The target is a tetratricopeptide repeat protein.

Target sequence: MRISVILSYILFTTVSPVMAQNAYVSLGRQALFDGEFRKAVAHLERACVIDTTNADTYWMLGYSYYHNRAYKKCVTAYTKAISLKPVDGSAYLWRARAKSHMAKDPQISQSDKEKSLLGSIIDYTKALDIDGNDMLIYQNRAIAYREYGEFKLLSSKQADKARGVNSLKASITDLERVLNSDASRGDIENLIAISKEKLASATGRR

Starting nanobody, numbered sequentially along the chain: QVQLQESGGGLVQPGGSLRLSCAASGTKLKYNPTGWYRQAPGKERELVASIFPNGPTLYAESVEGRFTISRDNVKNTLYLQMNSLKPEDTAMYYCRDGDTGSWGQGTQVTVSS

Computed backbone of the complex, before any changes:
Amino acid sequence: MRISVILSYILFTTVSPVMAQNAYVSLGRQALFDGEFRKAVAHLERACVIDTTNADTYWMLGYSYYHNRAYKKCVTAYTKAISLKPVDGSAYLWRARAKSHMAKDPQISQSDKEKSLLGSIIDYTKALDIDGNDMLIYQNRAIAYREYGEFKLLSSKQADKARGVNSLKASITDLERVLNSDASRGDIENLIAISKEKLASATGRR
Amino acid sequence: QVQLQESGGGLVQPGGSLRLSCAASGTKLKYNPTGWYRQAPGKERELVASIFPNGPTLYAESVEGRFTISRDNVKNTLYLQMNSLKPEDTAMYYCRDGDTGSWGQGTQVTVSS
């Protein structure tokens, strides 16, 4: 902070991008913690226009987009955050969750749906690589594996059906990790049964 | 189902210290923005300290230099170390999970001689 800028003339000409960005970050952070995600997006977008190099600001913007159900913008914001700080497991986790939501859009093209489903699995896998064993992430990835498997099984091509079968097996493997960590999880047993039923149908077995 | 349980409050003399804890279940604190809030009687709840998943911490001006927020990712627990306590710090203290917006019941901090 320049001391001479305290003079009224210099204050008028020297409001720095850092001071303006700090104000928008502060307002956006407060709105985020208050659960006012529309306000958080408005402030954090302005902060990111002023300074495109702050990974933490993009992280908060992505989080605020997610809770506003703006999943495509969420993916874009977290992609920028990751490019600025590549070893942030939480950014990969939230981007994976957003990609899973994008895949459920009834207007999504089949090509974009495949990209979103695969991208979600890849991002969950990266989050696990960074942060280690996390049963919540294994559970989420298992659901993504099942959805990708179901998507591929709709194809008449044998190569796609094989990918679908392998994805269902991966779903079951992840869910078994979760169940092995807590055998009382009846909800996980139910998810395993769903993936096993789809696998049996796809392979013609009982 | 997020459950948050604060502890560590109490009665302390001015200049004293307390360490608050917030044990979380049903959520992973390391993936969400989390923070400590306080509410004095007749006042609105205010954010006093926050921590983000990748480490940055931010504090209200009134507590900066005296309070330290931290997170233990293994225990899934949020902490607030409060030093040089003043009567103005008297309040009910809460942690909040940013994912669900859930609140605990709070822990009372009373600073009086």
């Amino acid at each position: 902070m320049r001391i001479s800028v305290i003079l009224s003339y210099i204050l008028f000409t020297t409001v720095s991008p850092v001071m303006a960005q700090n104000a928008y970050v502060s307002l956006g952070r407060q709105a985020l913690f208050d659960g006012e995600f529309r306000k958080a997006v408005a402030h954090l977008e302005r902060a990111c226009v002023i300074d495109t190099t702050n990974a933490d600001t993009y992280w908060m913007l992505g989080y605020s987009y997610y809770h506003n159900r703006a999943y495509k913008k969420c993916v874009t914001a977290y992609t920028k955050a990751i490019s600025l700080k590549p070893v942030d497991g939480s950014a990969y986790l939230w981007r994976a969750r957003a990609k899973s939501h994008m895949a459920k859009d009834p207007q999504i093209s089949q090509s974009d749906k495949e990209k979103s489903l695969l991208g979600s699995i890849i991002d969950y896998t990266k989050a696990l690589d960074i942060d280690g064993n996390d049963m919540l992430i294994y559970q989420n990835r298992a659901i993504a594996y099942r959805e990708y498997g179901e998507f591929k099984l709709l194809s008449s091509k044998q190569a796609d059906k094989a990918r679908g079968v392998n994805s269902l097996k991966a779903s079951i493997t992840d869910l078994e990790r979760v169940l092995n960590s807590d055998a009382s999880r009846g909800d996980i047993e139910n998810l395993i049964a769903i993936s096993k039923e789809k696998l049996a149908s796809a392979t013609g077995r009982r | 189902q997020v459950q948050l349980q604060e502890s560590g409050g109490g009665l302390v003399q001015p200049g004293g210290s307390l360490r608050l804890s917030c044990a979380a279940s049903g959520t992973k604190l390391k993936y969400n923005p989390t923070g400590w809030y306080r509410q004095a009687p007749g006042k609105e709840r205010e954010l006093v300290a926050s921590i983000f998943p990748n480490g940055p911490t931010l504090y209200a001006e009134s507590v900066e230099g005296r309070f330290t927020i931290s997170r233990d990712n293994v225990k899934n627990t949020l902490y607030l170390q409060m030093n040089s306590l003043k009567p103005e710090d008297t309040a009910m203290y809460y942690c909040r999970d940013g994912d669900t917006g859930s609140w605990g019941q709070g822990t009372q901090v009373t600073v009086s001689s």

All structures and effects on binding described here are computed predictions, not measurements.

Given P33->A, the model expects essentially unaltered binding. The binder's P33, in CDR1, rests against the target's L32, F33, W59 and Y63. Alanine keeps the aromatic contacts but loses L32, and binder N54 loses its hydrogen bond to target D56. A small nonpolar side chain seems sufficient here. The starting design remains the current lead.

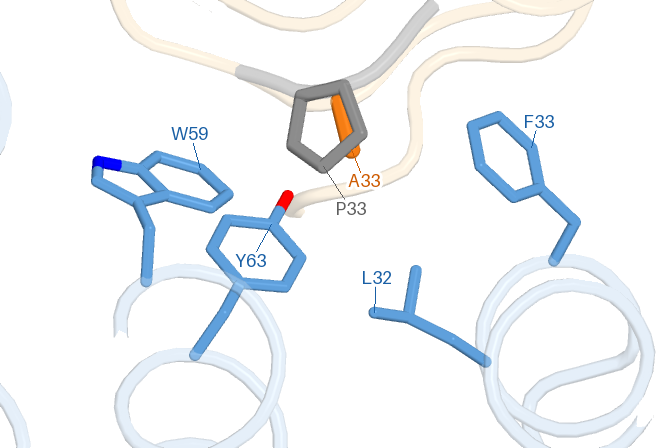
P33->A beside target L32, F33, W59 and Y63, with the old side chain gray, the new one orange and target residues blue. The close-ups each come from a single predicted structure, whose polar contacts are dashed; only those that persist from model to model count as bonds in the text.

The L58->A variant is predicted to bind the target better. Both side chains at this CDR2 position touch target R29, but with alanine, binder F52 also reaches target L32 and binder P56 meets target D56. Removing bulk may let the loop settle closer. This becomes the current lead.

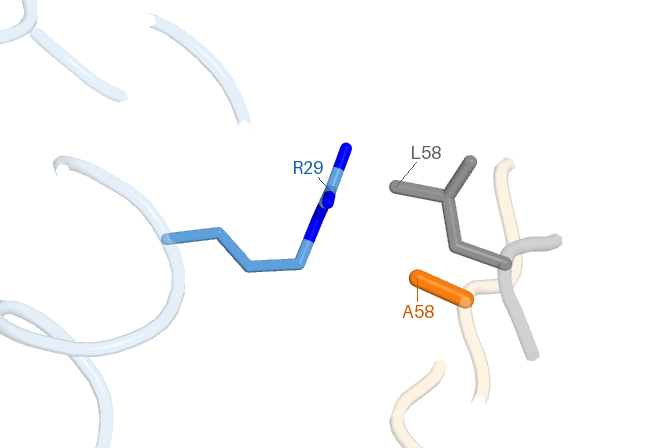
L58->A with target R29.

Here is the prediction for P33->S/S50->F: binding is sharply down. Binder P33 and S50, the latter in CDR2, both lie against target F33 in the lead. The variant yields no reliable binding arrangement, so its contacts cannot be read. Added polarity at 33, crowding at 50, or both could be responsible.

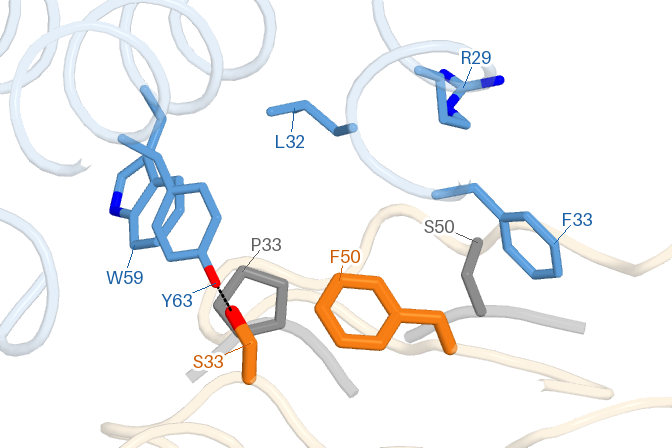
P33->S/S50->F with target R29, L32, F33, W59 and Y63.

With N54->T, the binder is predicted to hold the target more firmly. In the current lead, this CDR2 asparagine touches and hydrogen bonds to target D88. Threonine instead bonds to target D56 and leans on W59. Its hydroxyl and methyl groups plausibly suit a spot where an acid adjoins an aromatic ring. T54 is carried forward.

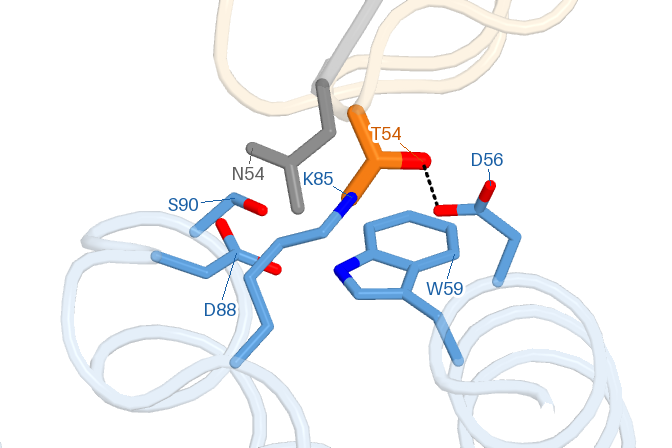
N54->T with target D56, W59, K85, D88 and S90.

Given G26->A, the model expects much the same binding. Neither residue at this CDR1 position makes lasting contact with the target, and the lead keeps its glycine.

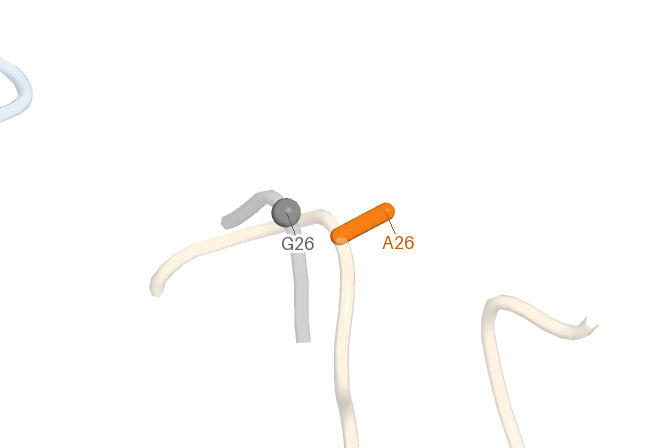
G26->A, with no target residue near enough to draw.

The Y31->H/P33->L variant is predicted to bind less well. The binder's Y31, in CDR1, lies across target S90, L93, D131, D134 and I137, hydrogen bonding to both aspartates and, through its backbone, to W94. The shorter histidine keeps only L93 and the bonds to W94 and D134. Leucine at 33 trades target Y63 for M60, while binder F52 leaves target R29, L32 and F33. New polar contacts elsewhere apparently do not compensate, and either substitution could be to blame.

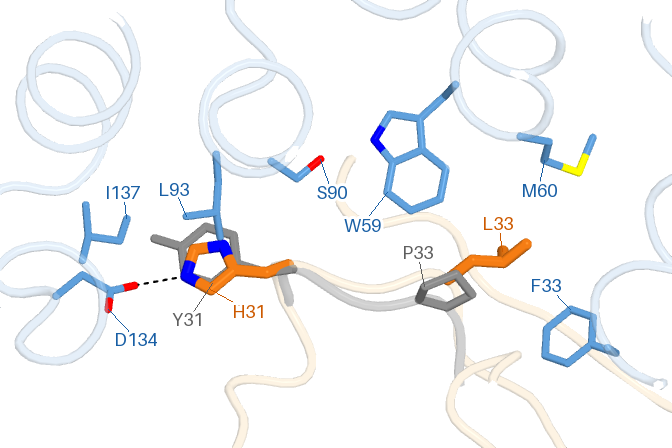
Y31->H/P33->L with target F33, W59, M60, S90, L93, D134 and I137.

For P56->L/G98->A, the model's call is that binding is up. Leucine in CDR2 touches target D56, as proline did. In CDR3, alanine gives up glycine's backbone hydrogen bond to target Y63 and packs against target F33. Binder D99 now bonds to Y63 through backbone and side chain, dropping a salt bridge to target R97, and the backbone of binder T54 bonds to target K85. Extra nonpolar cover for F33 may help, but the credit cannot be divided. Both substitutions join the lead.

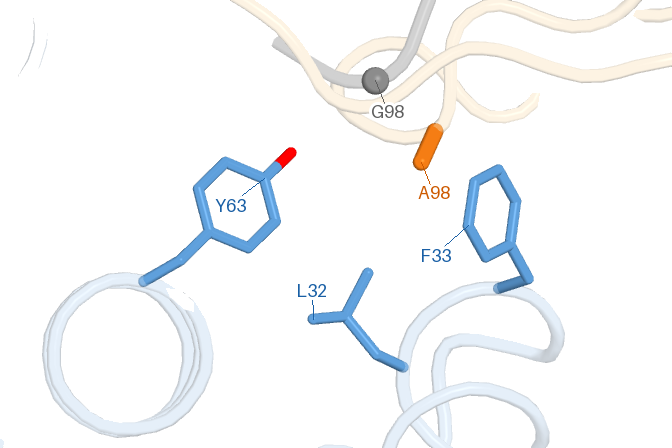
G98->A with target L32, F33 and Y63.

With P33->W, the modelled hold on the target is far weaker. Tryptophan still touches target L32, F33 and Y63 but loses W59, and the binder shifts position. Hydrogen bonds from binder Y31 to target D134 and from binder framework Y37 to the target F33 backbone disappear. The large ring probably does not fit the space proline fills.

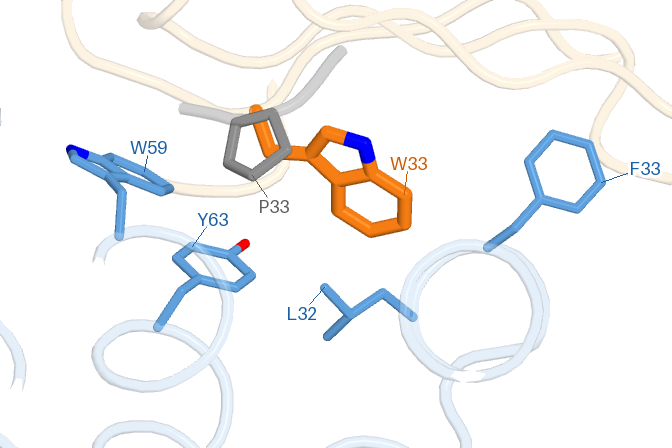
P33->W with target L32, F33, W59 and Y63.

Given R96->G, binding is expected to stay about level. This CDR3 arginine bonds to the backbone of target F33 in the starting design but only grazes that residue in the current lead. Glycine makes no lasting contact, so little appears to be lost. The lead keeps R96.

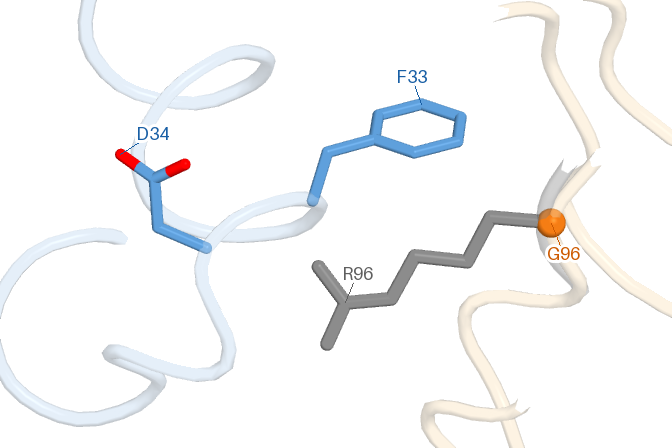
R96->G with target F33 and D34.

The Y31->K variant is predicted to bind the target worse. Lysine forms a salt bridge with target D134 and still touches L93, but gives up tyrosine's contacts with S90, L136 and I137 and the hydrogen bonds to W94 and D131. Although the patch is acidic, a matching charge seems a poor exchange for a broad ring tipped with a hydroxyl.

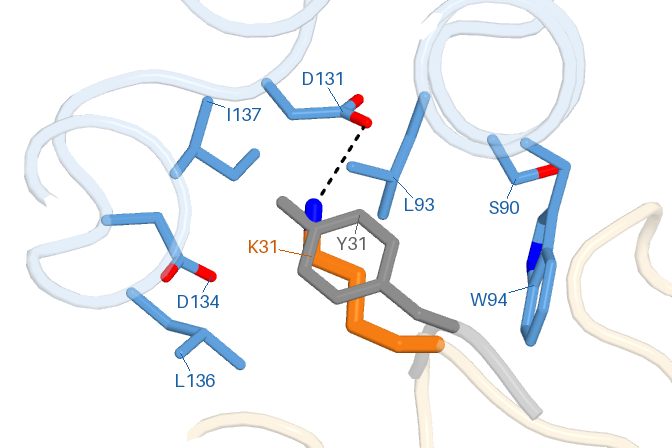
Y31->K with target S90, L93, W94, D131, D134, L136 and I137.

Here is the prediction for F52->S/P53->G: binding falls steeply. In CDR2, F52 covers target R29, L32, F33, W59 and M60, while P53 sits against W59 and S90. Their replacements offer only hydrogen bonds, serine to target D56 and the glycine backbone to S90. Lost hydrophobic packing is the likely cause, perhaps with a looser loop, though the substitutions are not tested separately.

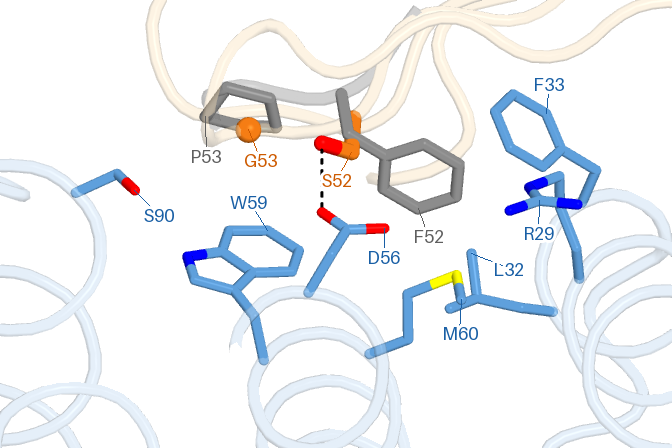
F52->S/P53->G with target R29, L32, F33, D56, W59, M60 and S90.

With K30->N/Y31->L, the binder is expected to hold on less firmly. CDR1 position 30 only brushes the target, at D131 and D134 before and S90 after. Leucine at 31 preserves packing on target S90, L93 and I137 and the backbone bond to W94, but loses L136 and cannot hydrogen bond to the aspartates. Alongside the histidine and lysine variants, this suggests the site favors tyrosine's combination of reach, ring and hydroxyl.

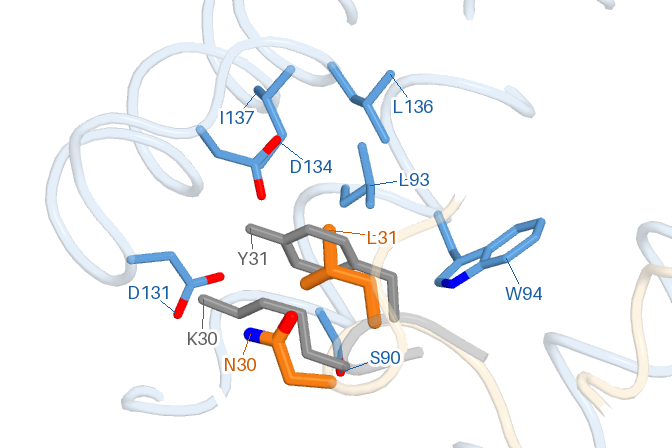
K30->N/Y31->L with target S90, L93, W94, D131, D134, L136 and I137.

Given N32->T, the model expects little change in binding. Either CDR1 side chain just skims target W94. Binder K30 gains a salt bridge to target D131 and binder Y37 a hydrogen bond to target D34, without evident benefit. The lead is unchanged.

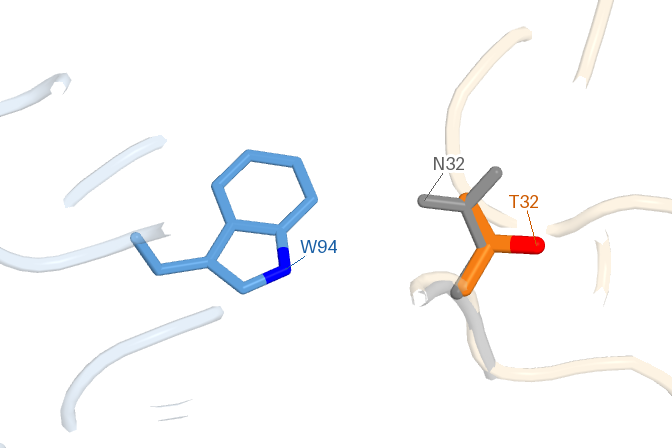
N32->T with target W94.

The P33->T variant is predicted to bind much worse. Threonine replaces proline's packing on target L32, F33, W59 and Y63 with a hydrogen bond to Y63. The binder moves, losing the same Y31 and Y37 hydrogen bonds as with tryptophan. Since alanine is tolerated, proline's rigidity seems less important than being compact and nonpolar.

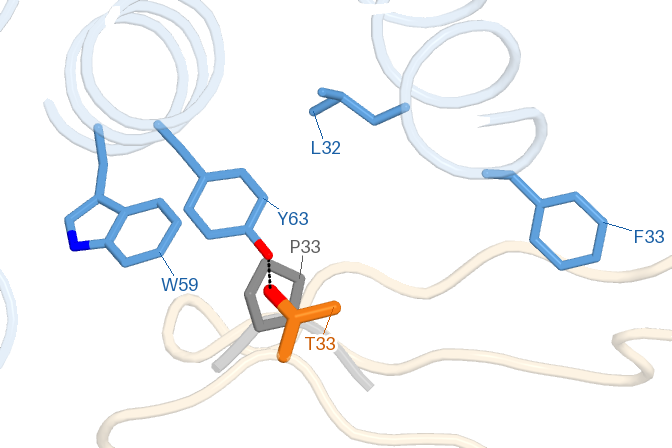
P33->T with target L32, F33, W59 and Y63.

For N32->G/A98->S, the computed call is that binding is down. Glycine loses a faint contact with target W94, serine still lies against target F33, and binder K28 slips off target L136. These small changes do not clearly explain the result. A more flexible CDR1 or a hydroxyl against the F33 ring might contribute.

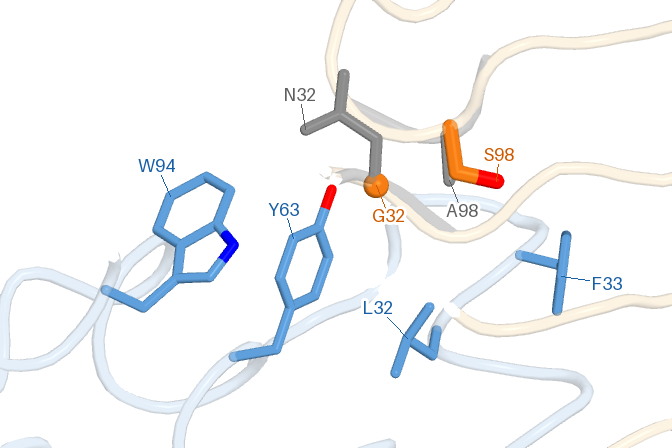
N32->G/A98->S with target L32, F33, Y63 and W94.

With D99->A, the binder is predicted to hold the target about as firmly. Alanine loses this CDR3 aspartate's side-chain hydrogen bonds to target Y63 and H67 and its contact with W94, but retains the backbone bond to Y63. The side chain seems dispensable, or contacts gained by binder K30, Y37 and L47 offset its loss. D99 stays in the lead.

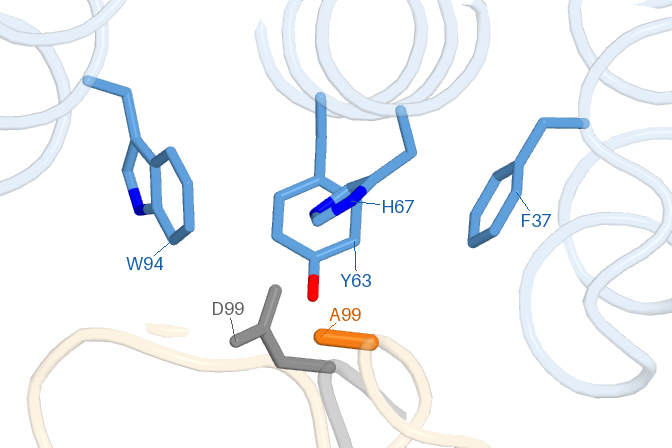
D99->A with target F37, Y63, H67 and W94.

Given K28->H/S50->Y, the model expects diminished binding. Histidine in CDR1 keeps lysine's contact with target L136 but loses its salt bridge to D134. Tyrosine at 50 stays against target F33 and adds packing and a hydrogen bond with R29. The lost charge pair may matter, as may bulk at 50, which also features in the earlier S50->F variant. Neither is tested alone.

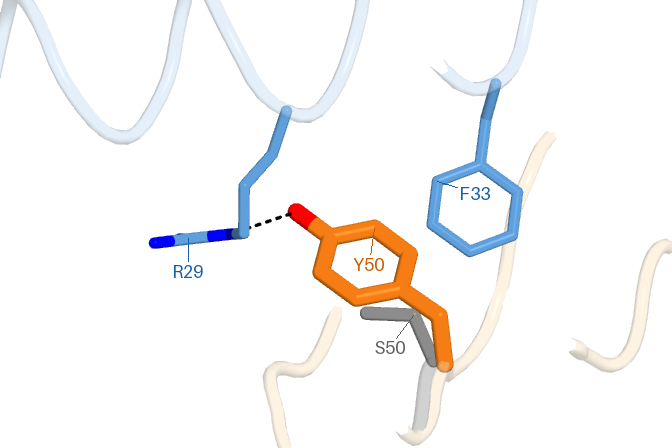
S50->Y with target R29 and F33.

The T54->N/A58->L variant is predicted to bind worse. It restores two starting residues in CDR2. Asparagine keeps the hydrogen bond to target D56 but loses the W59 contact and the backbone bond to K85, while leucine touches target R29 as alanine does. Binder Y31 also leaves target S90. The result agrees with the earlier separate gains from T54 and A58.

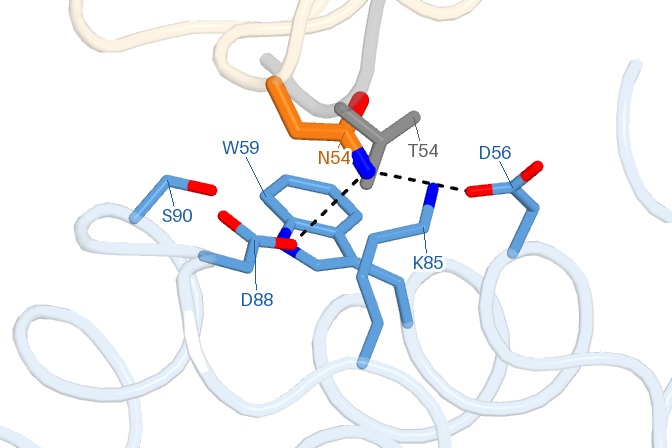
T54->N with target D56, W59, K85, D88 and S90.

The best design overall carries N54->T/P56->L/L58->A/G98->A. It is predicted to bind far better than the starting nanobody, with a confidently modelled interface.

Final sequence: QVQLQESGGGLVQPGGSLRLSCAASGTKLKYNPTGWYRQAPGKERELVASIFPTGLTAYAESVEGRFTISRDNVKNTLYLQMNSLKPEDTAMYYCRDADTGSWGQGTQVTVSS

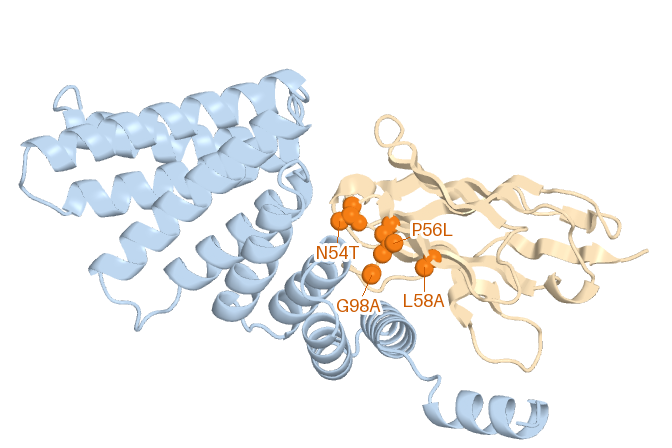
The final complex, with the target pale blue, the binder pale orange and side chains that differ from the start shown as orange spheres.

The predictions favor a binder that covers two target patches. Around target L32, F33, W59, M60 and Y63, they favor a compact nonpolar residue at binder 33, proline or alanine, with F52 and P53 packing alongside. On the patch formed by target S90, L93, D131, D134, L136 and I137, they favor tyrosine at binder 31, which supplies both packing and hydrogen bonds, probably supported by K28 pairing with D134.

At the edges, the model prefers binder T54 between target D56 and W59, a small residue at binder 58 beside target R29, and binder L56 and A98 as a pair. Binder positions 26, 96 and 99 tolerate the small residues tried, and 32 accepts threonine. The changes to avoid are bulky or polar residues at 33, replacing Y31, stripping down 52 and 53 together and, less certainly, aromatics at 50. Against this target, new hydrogen bonds or salt bridges do not appear to make up for lost nonpolar packing.